Fitting a nanobody to a bacterial SufE-like protein

This site posed a problem of mixed chemistry: hydrophobic helical surface lay beside arginines and acidic loops, so a binder had to cover greasy side chains without stranding charged ones. The target was a bacterial SufE-like protein, and the binder a nanobody. All structures and binding effects here were computed, and none was measured.

Target sequence: MASWEQLFRHLVQQAKSLPEYPAECRDDDHLVGGCEAKVWLWLDTSDVEAVVIRFDSESRIVRGLLALLQQRLDGCPVAEIAAFDIDAFYRAEGLDNALSPSRSNGLYQVAKTLKLRVVQHRT

Starting nanobody: QVQLVQSGGGLVQAGGSLRLSCAASVRLSSIAIMGWYRQAPGKQRELVADILIDGNTEYADSGKGRFTISRDNAKNTVYLQMNRLKPEDTAVYYCHADELEGLFRDAWGQGTQVTVSS

Backbone model:
């Protein structure tokens, strides 16, 4: 009954925990492709054992999803992020009980982009 | 897919009131969060208020106590009642909706200028 309402309420609260995004990097070069809602991604890979990840979006639901992902992966080594299992994460966070996942799912696109950019050492 | 059409706004003296309206092209029961953002010249767009599908509301500190968000499900419309307006409330106000299905999908209204003169 309340599974998707509970999920969305949780995501709205999690959005408040998303770390501040560098304002100077809120540009087209940092956009994640394939997302209808805008998602910005900034990385610092200068320490390959502790990658800094920052996200931004104007959508409260998206910010909540990004906060969960950031909490899981921020500070992790490049190798761990590159091997990250987004499908397992999606199920563990209960996202599949509200909406069906698909190849066009924005969270999947964010994870895919993150993995690519972290191995490229792209900011 | 969701289209948002805004109405209301305009010029008002400080202390006055305005009501903004935002009509959705779909039933509000298919929208997870609907709300209002504003953007003043030279500033980033900021949240003003939103209402979740379950009816819970949230307000930014800048308008708390003066602004009220509400909805009319029969008309697929969300309203922002703005009272005791101040010159610093001058901005373009945007309606925004997070769709219930298709995560990472949202929609923006066209924007409505609100100008508060002293």
């Amino acid at each position: 009954m309340a599974s998707w309402e509970q999920l969305f309420r949780h995501l709205v609260q999690q959005a408040k925990s998303l770390p501040e995004y560098p304002a100077e990097c809120r540009d087209d070069d940092h956009l994640v492709g394939g997302c209808e809602a805008k998602v910005w991604l900034w990385l610092d890979t200068s320490d390959v054992e502790a990658v800094v990840i920052r996200f931004d979006s104007e959508s409260r639901i998206v910010r909540g999803l990004l906060a969960l992902l950031q909490q899981r992966l921020d500070g992790c080594p490049v190798a761990e992020i590159a091997a990250f299992d987004i499908d397992a994460f999606y199920r563990a966070e209960g996202l599949d009980n509200a909406l069906s996942p698909s190849r066009s799912n924005g969270l999947y696109q964010v994870a895919k982009t993150l993995k690519l950019r972290v191995v490229q050492h792209r900011t | 897919q969701v289209q948002l059409v805004q109405s209301g706004g305009g010029l008002v003296q400080a202390g006055g009131s305005l009501r903004l309206s935002c009509a959705a092209s779909v039933r509000l029961s298919s929208i997870a969060i609907m709300g209002w953002y504003r953007q003043a010249p030279g500033k980033q767009r900021e949240l003003v208020a939103d209402i979740l599908i379950d009816g819970n509301t949230e307000y930014a500190d800048s308008g708390k106590g003066r602004f009220t968000i509400s909805r009319d499900n029969a008309k697929n419309t969300v309203y922002l009642q703005m009272n005791r307006l101040k010159p610093e409330d001058t901005a373009v106000y945007y309606c925004h909706a997070d769709e219930l299905e298709g995560l990472f999908r949202d929609a923006w209204g066209q924007g409505t200028q609100v100008t508060v003169s002293s």

Numbering is sequential along each chain and follows no antibody scheme. Initially, the binder's CDR1 lay against target F8 and I61, CDR2 offered acids to target R9 and R60, and CDR3 set F104 among target V39, V62, L65 and L107. Each trial mutated the baseline, meaning the best nanobody so far.

In trial 1, L100V+D106L pushed predicted binding downward. The shorter valine let go of target F8. Leucine 106 kept target A37 and added E58 and S59, but binder R45 lost its salt bridge to that E58 and binder H96 left S59. Either mutation could have been responsible.

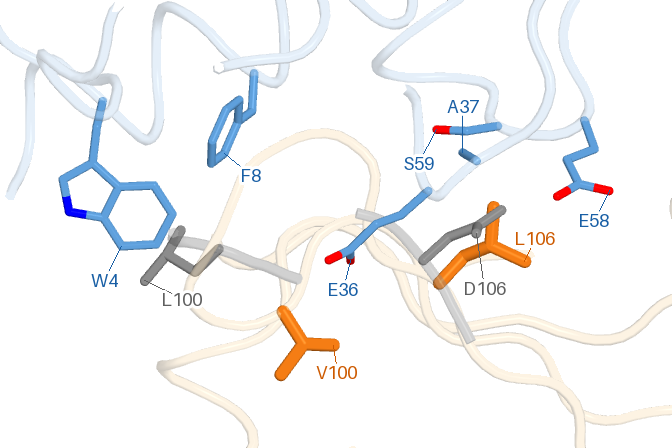
L100V+D106L near target F8, A37, E58 and S59, with old side chains gray, new ones orange and target residues blue. Throughout, dashed lines are the polar contacts of just the one model drawn; only those that persist from model to model count as bonds in the text.

Trial 2 tested F104L, and the computed verdict was roughly neutral. Phenylalanine had contacted a broad hydrophobic patch and made a backbone hydrogen bond with target A37, whereas leucine kept only target L65. Binder I33 picked up target R60, but the contacts hardly explain the tolerance. F104 stayed.

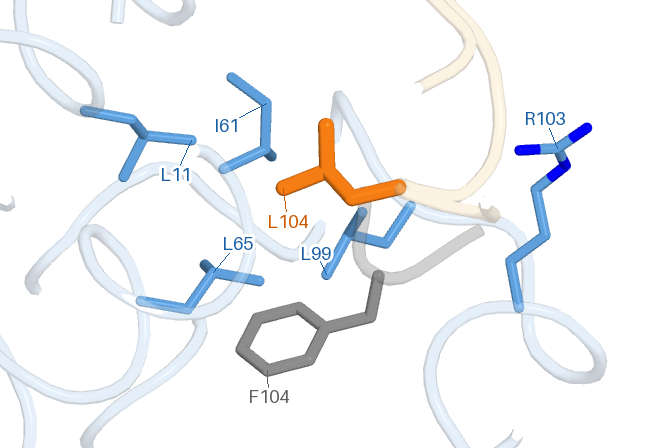
F104L near target I61, L65 and L99, with the old binder overlaid on the new pose.

The D54N+L103R variant of trial 3 was predicted to be less able to bind. Neutralizing position 54 removed its salt bridge to target R9. The new arginine left target L65 for the stretch from N97 to S100, the pose shifted, and binder F104 lost target A37 and V39.

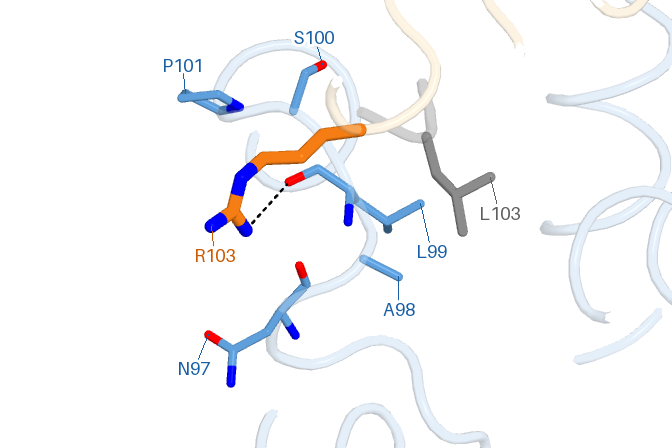
L103R beside target N97 to P101, with the old binder overlaid on the new pose.

Following L52F+H96R in trial 4, modelled binding was far weaker. Leucine had rested on target V12 and histidine on target S59. The bulkier replacements may have crowded the interface, but the variant could not be placed reliably enough to tell.

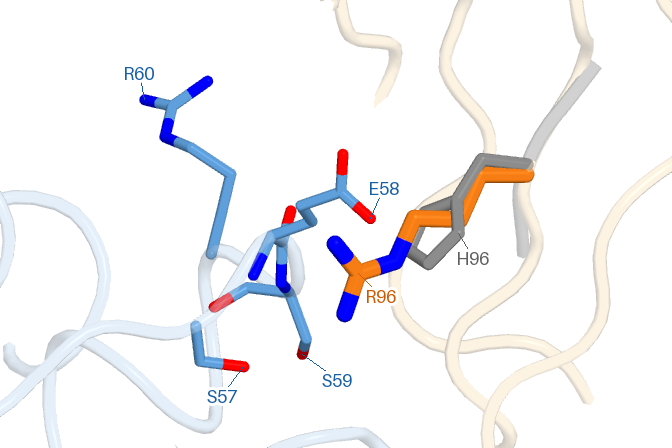
H96R near target E58, S59 and R60, with the variant overlaid on the earlier pose.

In trial 5, F104Y drove predicted binding sharply down, leaving no dependable pose. Tyrosine adds only a hydroxyl, which presumably found neither room nor a hydrogen-bonding partner among the target's valines and leucines.

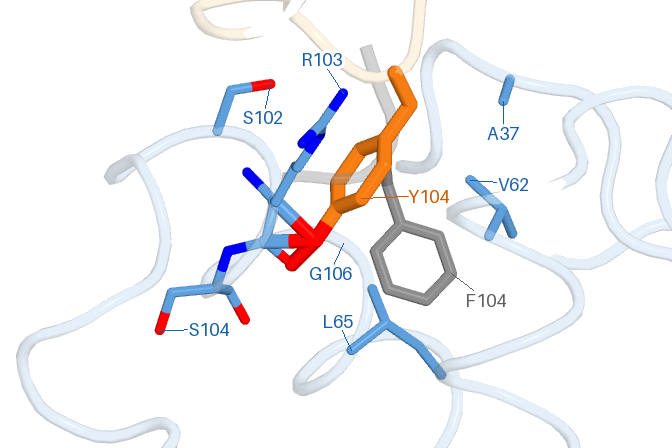
F104Y near target A37, V62, L65 and G106.

For I53R+D54S, trial 6, the computed verdict was a loss. Isoleucine had made no lasting contact, while aspartate had paired with target R9. Removing an acid and adding a base near that arginine was plausibly unfavorable, though the new pose was uncertain.

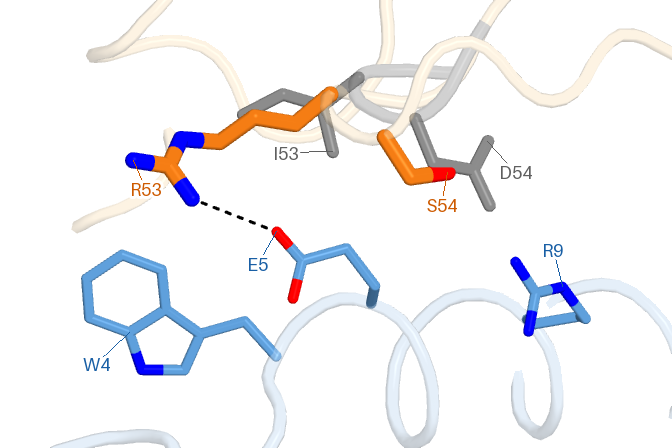
I53R+D54S near target W4, E5 and R9.

The D106F variant of trial 7 was predicted to be far less able to bind. Aspartate had rested against target A37, between charged loop residues. A large ring may not have suited that polar edge, but no trustworthy pose emerged to show it.

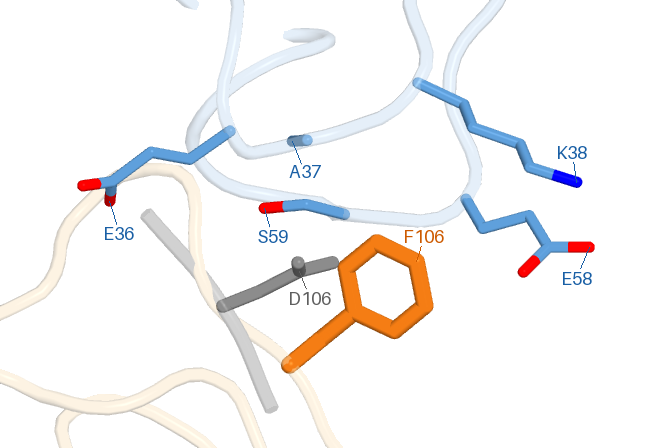
D106F near target E36, A37, K38 and E58.

Following L52P+D98T in trial 8, modelled binding was stronger. Proline only grazed target V12, where leucine had packed. Threonine kept the hydrogen bond to target S59, while losing aspartate's packing there and on target I61. Binder L103 gained target F8, although binder R105 lost its salt bridge to target E36. Keeping a hydrogen bond without burying a charge may have helped, but neither mutation was tested alone. Both entered the baseline.

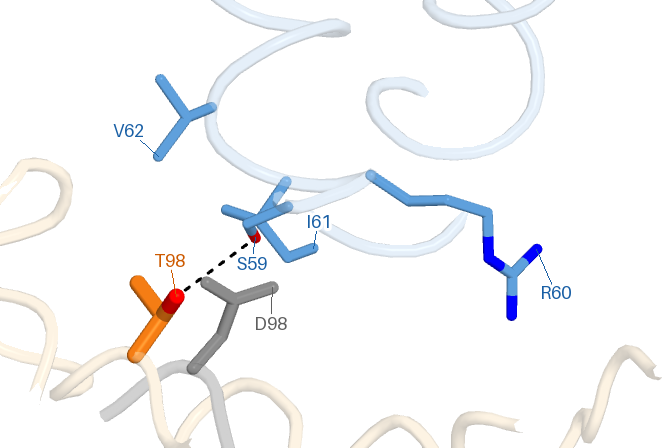
D98T beside target S59, R60 and I61.

In trial 9, F104S lowered predicted binding. Serine abandoned the hydrophobic patch for target S100, the pose shifted, and binder I33 lost target I61. A small polar side chain apparently could not hold the loop in place.

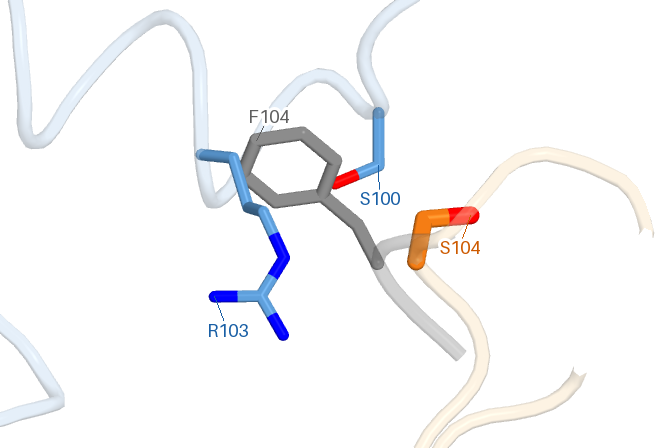
F104S near target S100 and R103, with the old binder overlaid on the new pose.

Trial 10 tested T57W, with an essentially neutral computed verdict. Threonine had brushed target R60, and tryptophan lay against target R9 instead, while binder F104 lost target L66. The added surface brought no evident benefit, so T57 stayed.

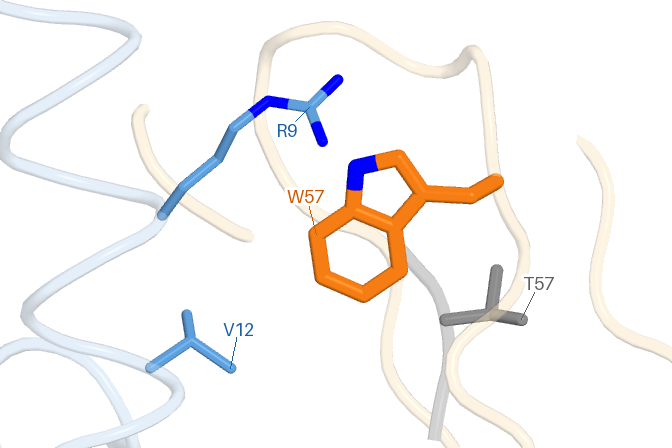
T57W near target R9 and V12, with the old binder overlaid on the new pose.

The I33L variant of trial 11 was predicted to bind better. Isoleucine had packed only against target I61, whereas leucine spanned target S59, R60 and I61. Binder E101 also gained a salt bridge to target R103. Moving the branch one carbon outward seemed to improve the fit at no cost in volume, and L33 joined the baseline.

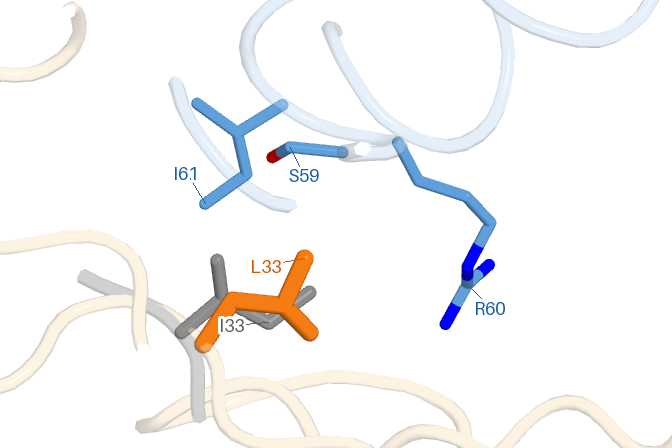
I33L beside target S59, R60 and I61.

After G55A+E58T in trial 12, modelled binding was weaker. Alanine lost glycine's faint contact with target R9. Threonine stayed against target R60 and even hydrogen-bonded to it. Losing a negative charge near that arginine, or glycine's backbone freedom, may have outweighed the new bond.

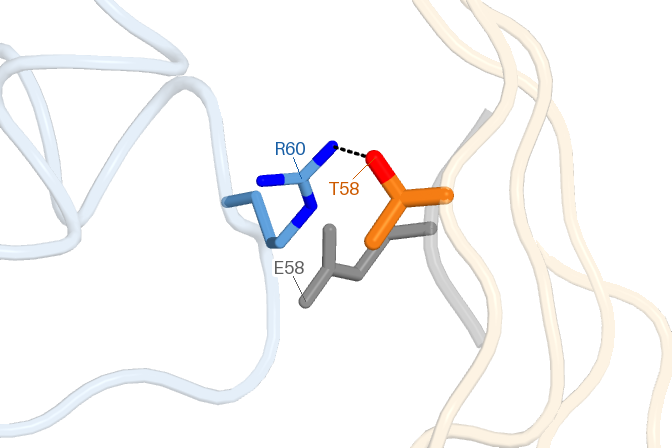
E58T beside target R60.

In trial 13, L33W+G102D moved predicted binding downward. Tryptophan kept target R60 and I61 but traded S59 for V12, and binder I53 lost target F8. Aspartate, like glycine, only skimmed target S102 and R103. The ring may have nudged CDR2 aside, though the added charge could also have mattered.

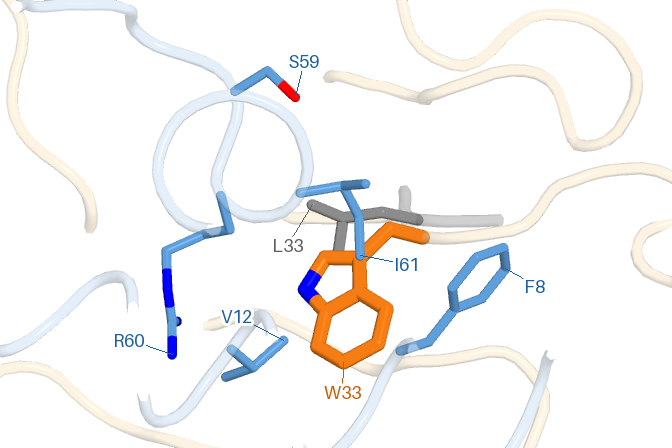
L33W among target F8, V12, S59, R60 and I61.

For L33Y, trial 14, the computed verdict was a large loss. Tyrosine retained target I61 but gave up S59 and R60. Together with the tryptophan result, this suggested a spot better shaped for an aliphatic side chain than a flat ring.

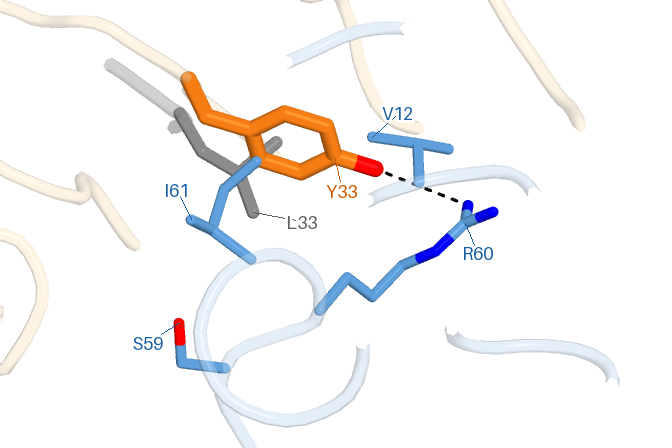
L33Y near target S59, R60 and I61.

The P52L+G102N variant of trial 15 was predicted to be better able to bind. The restored leucine covered target F8, R9 and V12, where proline had contributed little contact. Asparagine still only brushed target S102 and R103, but neighboring binder E101 gained a backbone hydrogen bond to that R103. Better helix packing, a subtly reshaped CDR3, or both may explain the gain. Both mutations were carried forward.

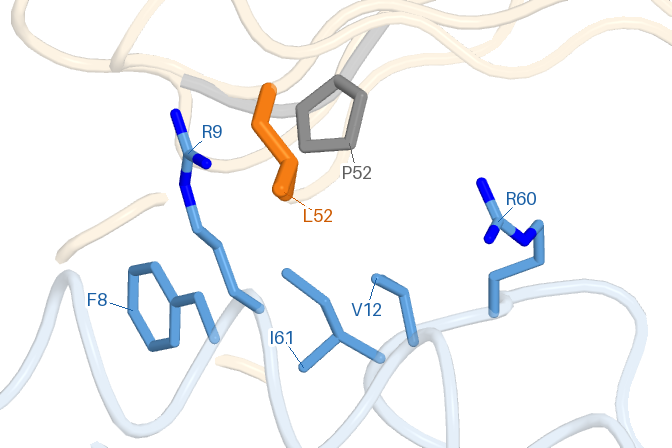
P52L near target F8, R9 and V12.

Following E101W in trial 16, modelled binding weakened. Glutamate had made a salt bridge to target R103 and backbone hydrogen bonds with target S102 and R103. Tryptophan held no stable contact, and binder L100 also lost that arginine, suggesting that the charge pair had helped seat the loop.

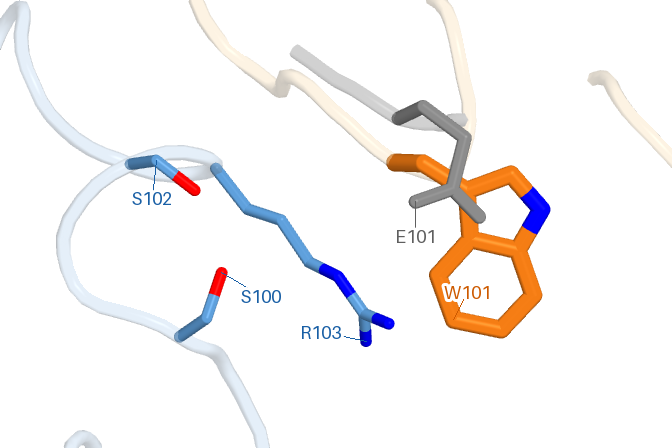
E101W near target S100, S102 and R103.

In trial 17, A32F sent predicted binding steeply downward. Phenylalanine added target V12 and I61 to alanine's contact with target F8, but binder L33, L47 and L52 lost target I61, R60 and F8, respectively. The ring probably wedged its neighbors away.

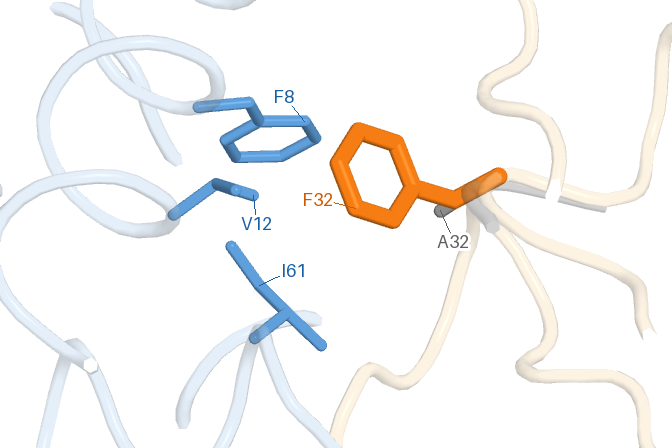
A32F among target F8, V12 and I61.

Trial 18 tested D54E+F104E, and the computed verdict was a heavy loss. Glutamate 54 preserved the salt bridge to target R9 and also touched target E5. Glutamate 104 hydrogen-bonded to the backbone of target N105, G106 and L107 but surrendered most of the hydrophobic packing, and binder E101 lost its backbone bonds. F104E looked the likelier cause, though it was not isolated.

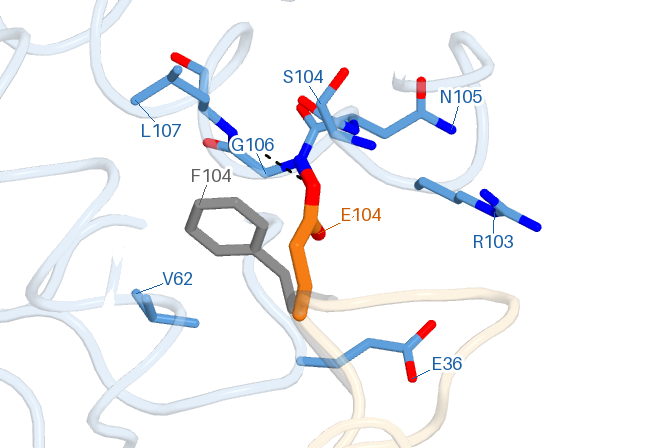
F104E near target V62, N105, G106 and L107.

The best design was that of trial 15, predicted to bind far better than the start. With position 52 back at leucine, its net mutations were I33L+D98T+G102N.

Final nanobody: QVQLVQSGGGLVQAGGSLRLSCAASVRLSSIALMGWYRQAPGKQRELVADILIDGNTEYADSGKGRFTISRDNAKNTVYLQMNRLKPEDTAVYYCHATELENLFRDAWGQGTQVTVSS

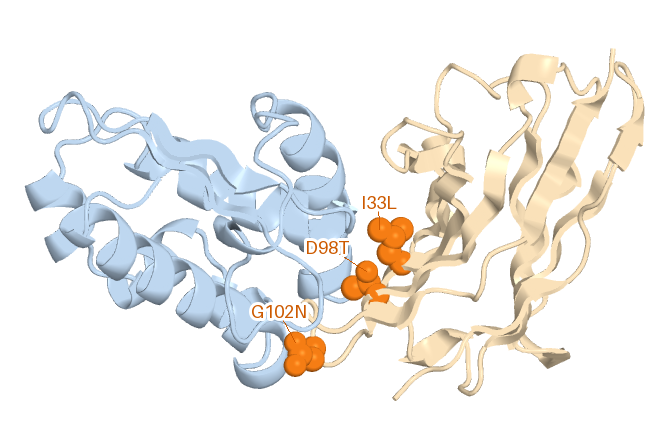
The final complex, with the target pale blue, the binder pale orange and side chains that differ from the start as orange spheres.

For this target, the predictions favored a closely fitted hydrophobic center: a small residue at binder 32, leucine at 33 against target I61, and leucines at 52, 100 and 103 around target F8. Phenylalanine at binder 104 suited the patch around target V62, L65 and L107. Leucine did about as well there, while every variant with a more polar replacement did worse.

Around that center, the favored design paired binder D50, D54, E58 and E101 with target R60, R9, K16 and R103, respectively, and offered target S59 a neutral hydrogen bond from binder T98. Binder R45 and R105 met target E58 and E36. The predictions argued against stripping the acids that face the target's basic residues, and against aromatic bulk at binder 32, 33, 101 or 106, even where a larger side chain made more contacts of its own.